# Shaping a Minibinder Against a Nocardia DUF3558 Protein

The starting design was an 86-residue helical minibinder that lay across a sheet of its target, a DUF3558 domain-containing protein from Nocardia.

Target sequence: MRTDVLRATMAAAAVALLAAGCGSTTEGEPTAAGSNTASTTRNLDEIEIFNPCSELSDEALESAGLDPSSKGVITDPPSGPSTWRVCNWTPSDKQFAIGVFSTSHTLEESRKNDDLTDFKDVTVGSREGLSFRDKSTPAGDGCYVAFAAEQGMFEISADWLRRGKRDVDICSIALDHAIELEPHLPK

Starting binder: LKERLKYIKELVEELMEEVEKHEDGEIPKDLIEKIEKKLEELFDEDDDDDDDDDDDDDLEDEIQIPLQNLRHLYRYLIQRHRLDSQ

A model of the two together, with the target as the first chain:
């Protein structure tokens, strides 16, 4: 009698686990999951993004081989929400420029951007990343490596400044700088 | 060549200031197209054909930096325009 009560209790617990099979609960659960879709998650106006123009330290830039005094501000609005903040730097020999694009947009959005091409999956430290270029940029002149962040993503651009020795793959330069900068960028 | 550098620096500064006026709102498509056209003109009119200034590394650096800033401005704008249109 006591043994049967214990079995019945365990069977009731097992039925609760399988209660999805009690009709609508199993099939209703997708409805609850449907209500949890990302339809409510991202208002880009409310996301504060990392500011590479003021929040990358001289030490971080130097660790990536960049000259902190070479900073160029592309966009860094002084107030209000922004979906992009962008600065660039050079190494001291000025062979190429490195842009840091901070954004609340995502890798998935970049994959759908028809202005971008030559997509390759890469890894940046522990992060999933993406290599690509603008269609408007000749192959071999410049490249991006982007990687995911909680805010959206970062893009590291590399672009030749001199016409000289272009025997190094510019996408490798972008990836190398992404790897060196990634530890200094928010998760 | 010095006059070309002055023109390029002033043009790039003006275009960046114009973009700043619109940073809180929608960037006019006409402004993006103007910048694209200027990039095509400036990079297509590479002064390699003029032999008077080919040997000046300091001047070459001075020209390339504002051109690269304009290119990065354009790249930012096309991504913003595409992604904001969703």
């Amino acid at each position: 009698m006591r043994t049967d009560v214990l079995r019945a209790t365990m069977a009731a617990a097992a039925v609760a686990l399988l209660a999805a099979g009690c009709g609508s609960t199993t099939e209703g659960e997708p409805t609850a999951a449907g209500s949890n879709t990302a339809s409510t998650t991202r208002n880009l106006d409310e996301i504060e993004i990392f500011n590479p123009c003021s929040e990358l330290s001289d030490e971080a830039l130097e660790s990536a081989g960049l000259d902190p005094s070479s900073k160029g501000v592309i966009t860094d609005p002084p107030s209000g929400p922004s979906t992009w903040r962008v600065c660039n730097w050079t190494p001291s020999d000025k062979q190429f420029a490195i842009g840091v694009f901070s954004t609340s947009h995502t890798l998935e959005e970049s994959r759908k951007n028809d202005d971008l091409t030559d997509f390759k999956d890469v890894t940046v430290g522990s992060r999933e990343g993406l290599s690509f270029r603008d269609k408007s940029t000749p192959a071999g002149d410049g490249c991006y490596v982007a990687f995911a962040a909680e805010q959206g993503m970062f893009e590291i651009s590399a672009d030749w400044l001199r016409r000289g020795k272009r025997d190094v793959d510019i996408c490798s330069i972008a990836l190398d700088h992404a790897i060196e900068l990634e530890p200094h960028l928010p998760k | 060549l010095k006059e070309r550098l002055k023109y390029i620096k002033e043009l790039v500064e003006e275009l960046m200031e114009e973009v700043e006026k619109h940073e809180d709102g929608e960037i006019p498509k006409d402004l993006i197209e103007k910048i694209e056209k200027k990039l095509e003109e400036l990079f297509d009119e590479d002064d390699d054909d003029d032999d008077d200034d080919d040997d000046d590394d300091d001047l070459e650096d001075e020209i390339q930096i504002p051109l690269q800033n304009l290119r990065h401005l354009y790249r930012y704008l096309i991504q913003r325009h595409r992604l904001d249109s969703q």

The binder's third helix made most of the contacts, running from the target's R162 loop, over strands bearing I74 and W84, to H105 and D115. All structures and binding effects here were computed, not measured. Each round mutated the best design so far, called the parent.

## Round 1: D46N+D84K

Given D46N+D84K, the model expected unaltered binding, so the parent stayed. Binder position 46, in the second helix, made no steady contact either way. K84 gave up aspartate's hydrogen bond to target H105, which appeared dispensable.

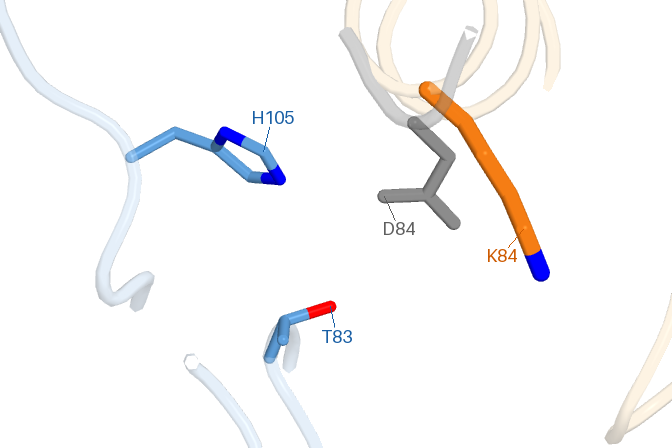
D84K near target T83 and H105, with the old side chain gray, the new one orange and the target's residues blue. In every panel, a dashed line is a polar contact in that particular model; the text goes by what most predictions agree on, which may be fewer bonds.

## Round 2: R80K

I'd call R80K neutral for predicted binding, and it was not kept. Lysine rested against target W84 as arginine had, suggesting that either long, positive side chain could cover that ring.

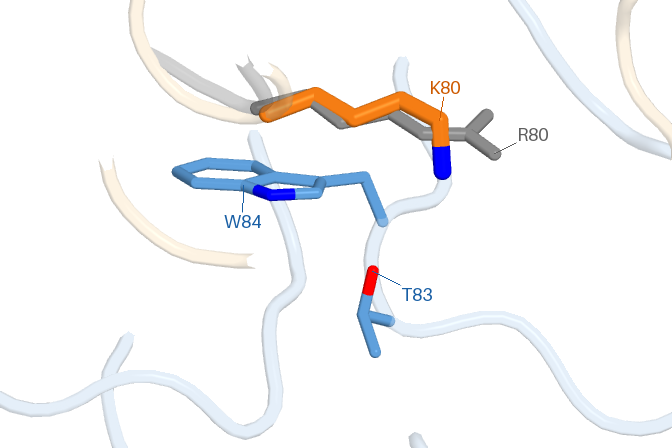
R80K beside target T83 and W84.

## Round 3: Q79M

Introduced into this binder, Q79M was a predicted setback and was dropped. Glutamine had touched target W84 and hydrogen-bonded to E155. Methionine touched both, plus Y144, but could not supply that bond, probably leaving the target's carboxylate short of a polar partner.

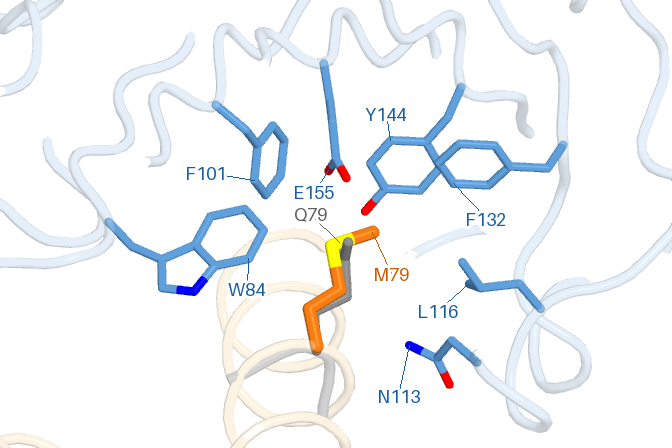
Q79M among target W84, Y144 and E155.

## Round 4: H72F

For the H72F variant, predicted affinity improved greatly, and it became the parent. Histidine had hydrogen-bonded to target N88, S157 and D159. Phenylalanine lost those bonds but stayed against these residues and I74, while also reaching A97, G99 and F101. The small A97 and G99 presumably left a hollow in the sheet that suited a nonpolar ring.

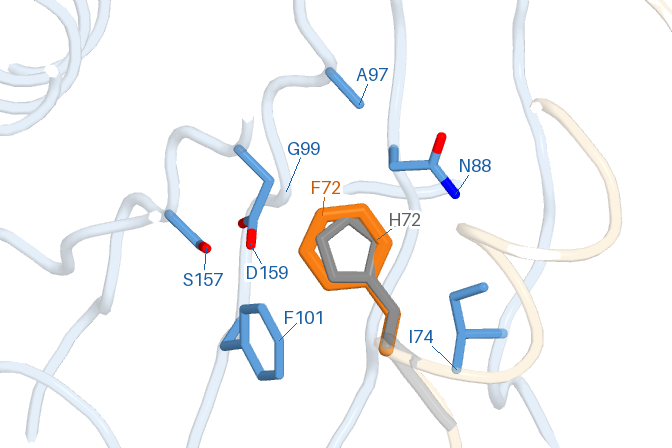
H72F amid target I74, N88, A97, G99, F101, S157 and D159.

## Round 5: D50P+L73I+L83Q

Given D50P+L73I+L83Q, the model expected greatly diminished binding, so the parent stayed. Binder position 50 still had no steady contact, I73 still met target I74, and Q83 still met H105 and E109, although binder M16 lost target I74. These modest shifts explained little. Proline may have strained the second helix, but no mutation was tested alone.

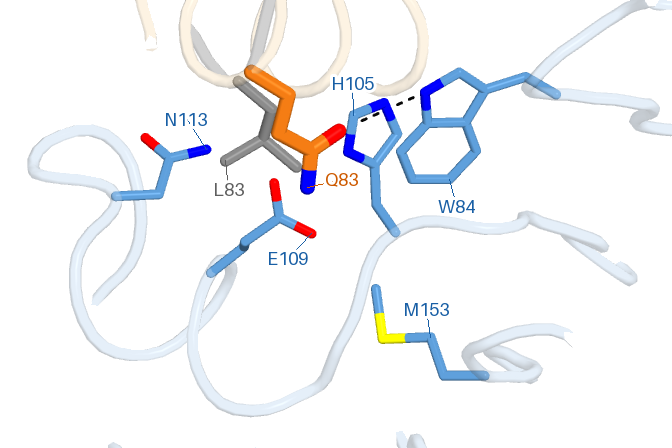
L83Q near target W84, H105 and E109.

## Round 6: N69I+Q79R+R82K

I'd call N69I+Q79R+R82K a heavy loser for predicted binding, and it was discarded. Binder I69 lost asparagine's hydrogen bond to target N88. R79 formed salt bridges with target D134 and E155, while K82 paired with D114 instead of D115. The lost bond or crowding by arginine might have outweighed the new charge pairs.

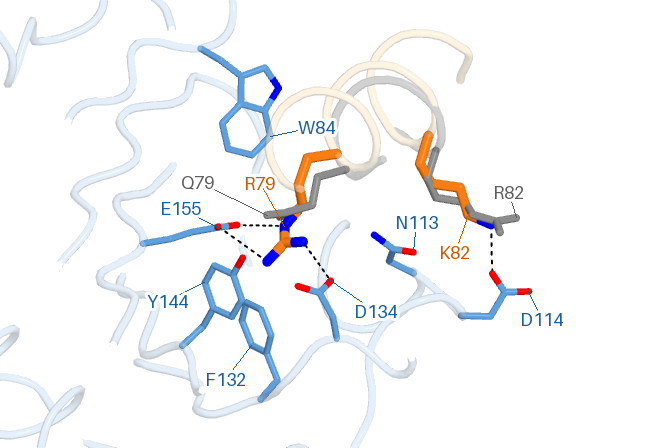
Q79R and R82K near target W84, D114, D134 and E155.

## Round 7: D50S+L83S+D84Q

Introduced together, D50S+L83S+D84Q were a predicted setback and were dropped. Binder S50 made no steady contact, and Q84 lost the bond to target H105 that had seemed expendable in round 1. S83 hydrogen-bonded to H105 but fell short of target E109, making the loss of leucine's bulk a plausible cause.

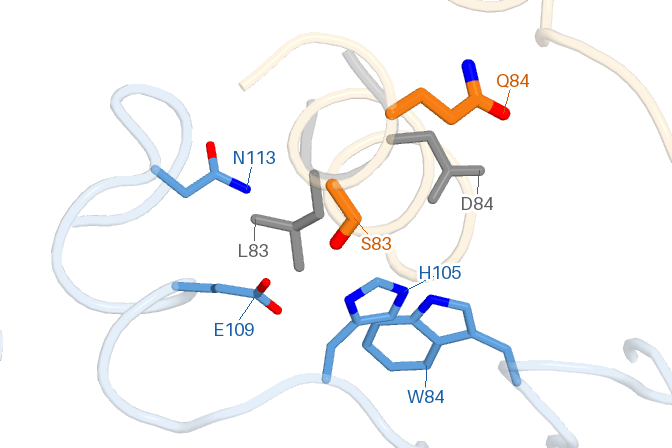
L83S and D84Q near target H105 and E109.

## Round 8: Y74F+R80D

For the Y74F+R80D variant, predicted affinity declined sharply, and the parent stayed. Binder Y74 had only grazed target S136, whereas R80 had covered W84. The variant could not be placed reliably, so its contacts were unknown. A short, negative aspartate seemed a poor cover for tryptophan, though Y74F may have contributed.

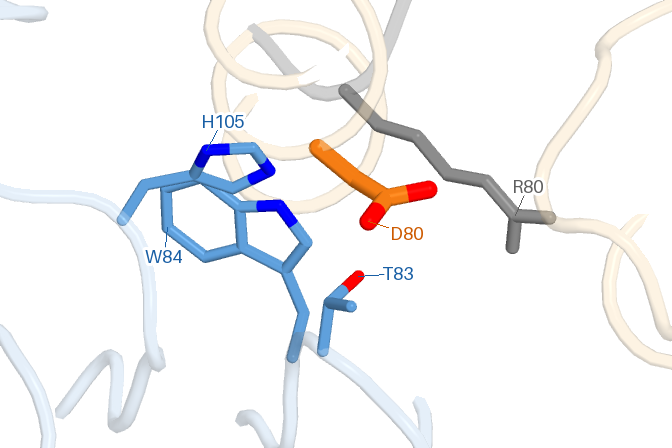
R80D, laid onto the parent's pose, near target T83, W84 and H105.

## Round 9: D49E+L73P

Given D49E+L73P, the model expected far weaker binding, and the pair was rejected. Binder D49 had merely brushed target R163, while L73 had leaned on I74. The variant's position on the target was uncertain. Proline, lacking a backbone amide hydrogen, probably disrupted the main binding helix.

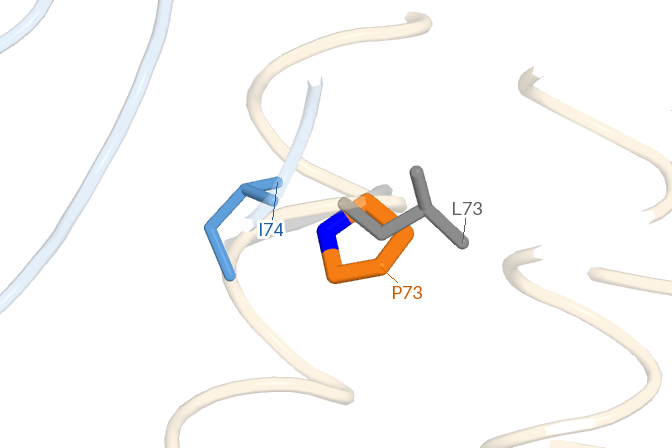
L73P, laid onto the parent's pose, beside target I74.

## Round 10: I78R+R82K

I'd call I78R+R82K a winner for predicted binding, and it became the parent. Isoleucine had hardly reached target D115 and D134, whereas R78 formed a salt bridge with D115. K82 kept arginine's contacts with target N113 and D115 and added a bridge to D114. Together they plausibly matched this acidic loop better.

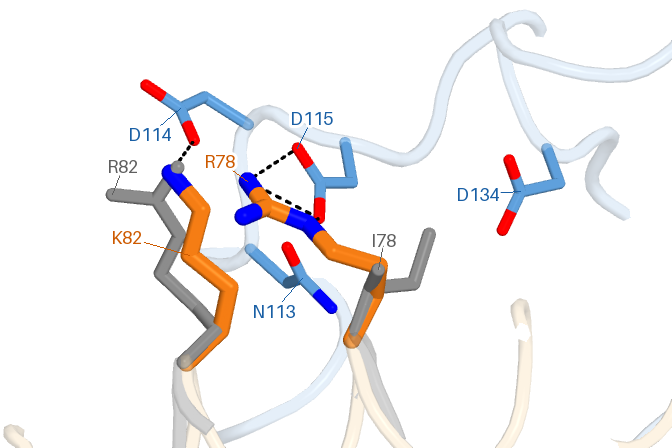
I78R and R82K facing target N113, D114, D115 and D134.

## Round 11: E23L+L83H

Introduced into this parent, E23L+L83H was a predicted setback and was not kept. In a binder loop, L23 traded glutamate's hydrogen bond to target T75 for contact with P77. H83 retained target H105 and E109 but lost N113. Either change could have been responsible.

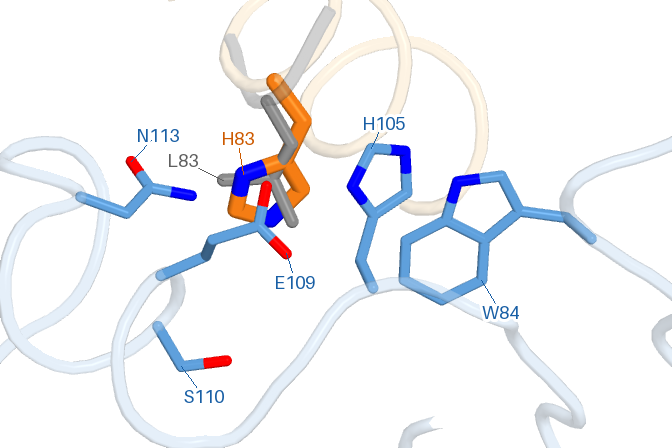
L83H near target H105, E109 and N113.

## Round 12: R78H

For the R78H variant, predicted affinity declined, so arginine stayed. Histidine hydrogen-bonded to target D115 and D134 but lost the salt bridge to D115. Since histidine is shorter and mostly uncharged, this suggested that the site favored a long, positive side chain.

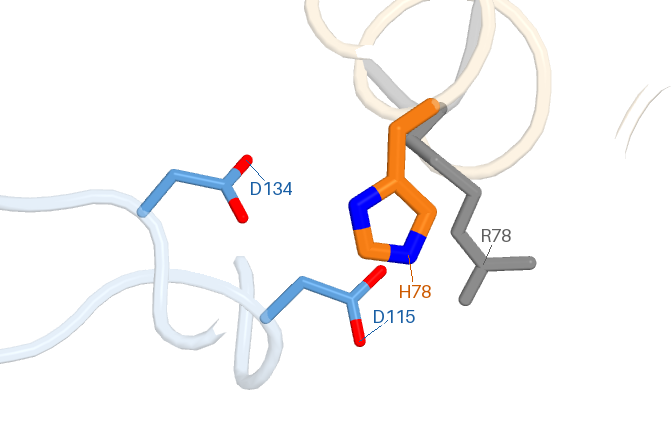
R78H beside target D115 and D134.

## Round 13: D46Y+F72V+Y76F

Given D46Y+F72V+Y76F, the model expected much poorer binding, and the parent stayed. Binder Y46 lost a backbone hydrogen bond involving target R163, while F76 kept T75 and W84 and added V86. V72 no longer reached target A97, G99, S157 or D159. Emptying the hollow filled in round 4 was the likeliest cost, though it was not isolated.

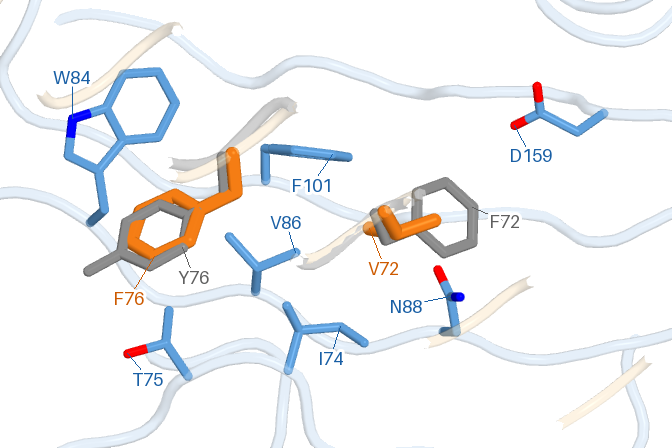
F72V and Y76F near target I74, W84, V86, N88 and F101.

## Round 14: I65D+R78H

I'd call I65D+R78H a heavy loser for predicted binding, and it was discarded. H78 again lost the bridge to target D115. Binder D65 turned a nonpolar contact with target K94 into a salt bridge, but binder D61 switched from R162 to R163, and Q68 left target L161 and D159. Since R78H alone had cost less, I65D probably added harm, perhaps by unsettling these neighbors.

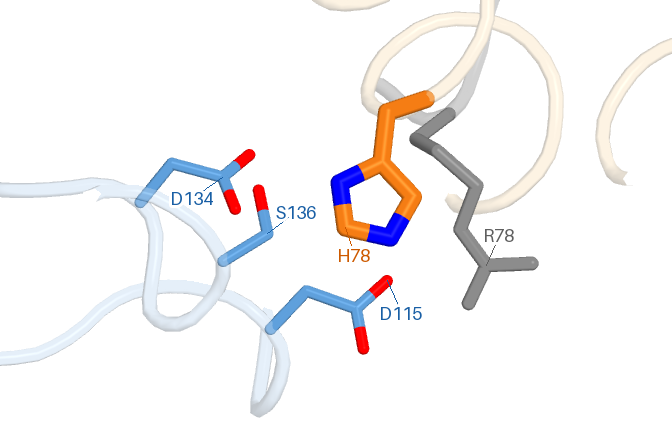
R78H near target D115, D134 and S136.

## Round 15: L83M

Introduced into this binder, L83M was predicted to be neutral, so leucine stayed. Methionine kept target H105 and E109, lost N113, and gained W84 and S110. Either sizable nonpolar side chain apparently served.

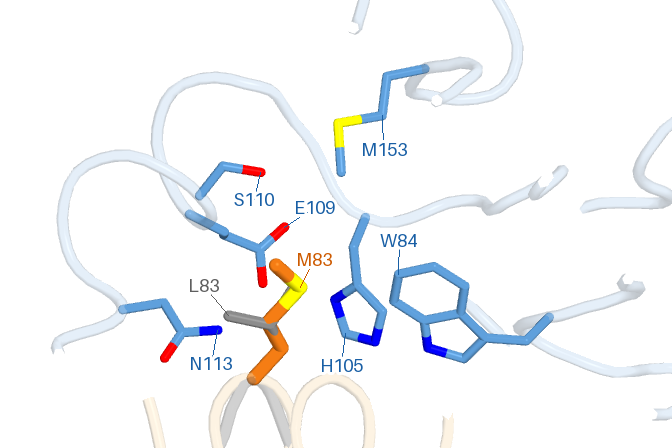
L83M among target W84, H105, E109, S110 and N113.

## Round 16: D46F+E60M+Q64E

For the D46F+E60M+Q64E variant, predicted affinity improved, and it became the parent. F46 exchanged the backbone bond with target R163 for contact with R162, which M60 also reached where glutamate had made no steady contact. E64 kept target L161 and hydrogen-bonded to R162's backbone, while binder D50 gained a salt bridge to R162. Surrounding that arginine with nonpolar and acidic groups probably helped, although no single mutation could be credited.

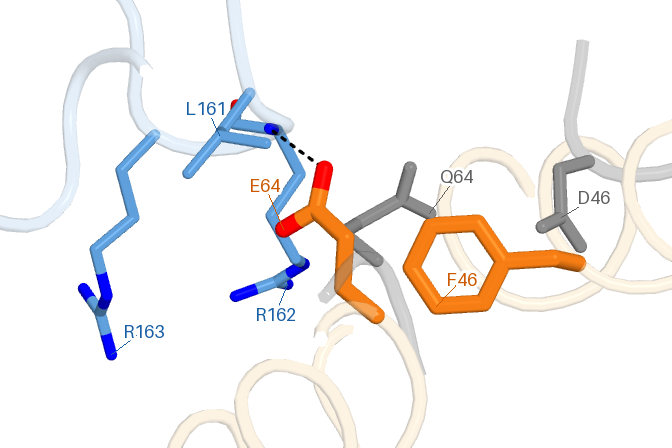
D46F and Q64E around target L161, R162 and R163.

## Round 17: E23D+D84N

Given E23D+D84N, the model expected unaltered binding, and the parent stayed. The shorter binder D23 lost contact with target P77, while N84 only skimmed H105, as aspartate had. Both positions seemed peripheral.

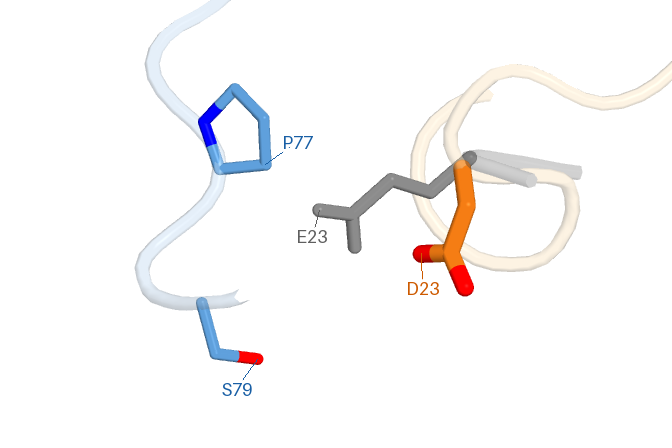
E23D near target P77 and S79.

## What the target favored

The best design came from round 16 and carried D46F+E60M+Q64E+H72F+I78R+R82K. It was predicted to bind far better than the start, with a confidently modelled interface.

Final binder: LKERLKYIKELVEELMEEVEKHEDGEIPKDLIEKIEKKLEELFDEFDDDDDDDDDDDDLMDEIEIPLQNLRFLYRYLRQRHKLDSQ

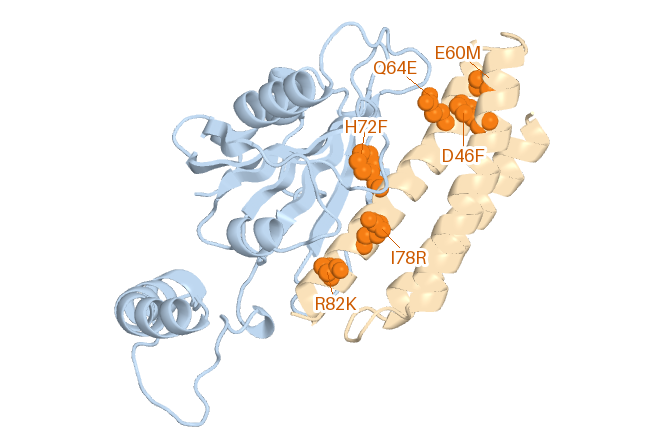
The final complex, with the target pale blue, the binder pale orange and side chains that differ from the start as orange spheres.

The predictions favored phenylalanine at binder position 72, over target A97, G99 and F101, as the clearest single gain. They also favored complementary charge at either end of the third helix. Binder R78 and K82 faced target D114, D115 and D134, while binder D50, D54, D57, D61 and E64 gathered around target R162 alongside the nonpolar F46 and M60.

Elsewhere, the preferred binder had glutamine at 79 for target E155, arginine or lysine at 80 against W84, and leucine or methionine at 83. It retained N69 for target N88, R75 for D159, L73 against I74 and Y76 against W84, though none was varied alone. Binder position 84 tolerated several residues, and 23 tolerated shortening.

The predictions disfavored histidine at 78 and methionine at 79. On evidence from combined mutations only, they also argued against helix prolines, a small side chain at 72, polar residues at 83, and aspartate at 65 or 80.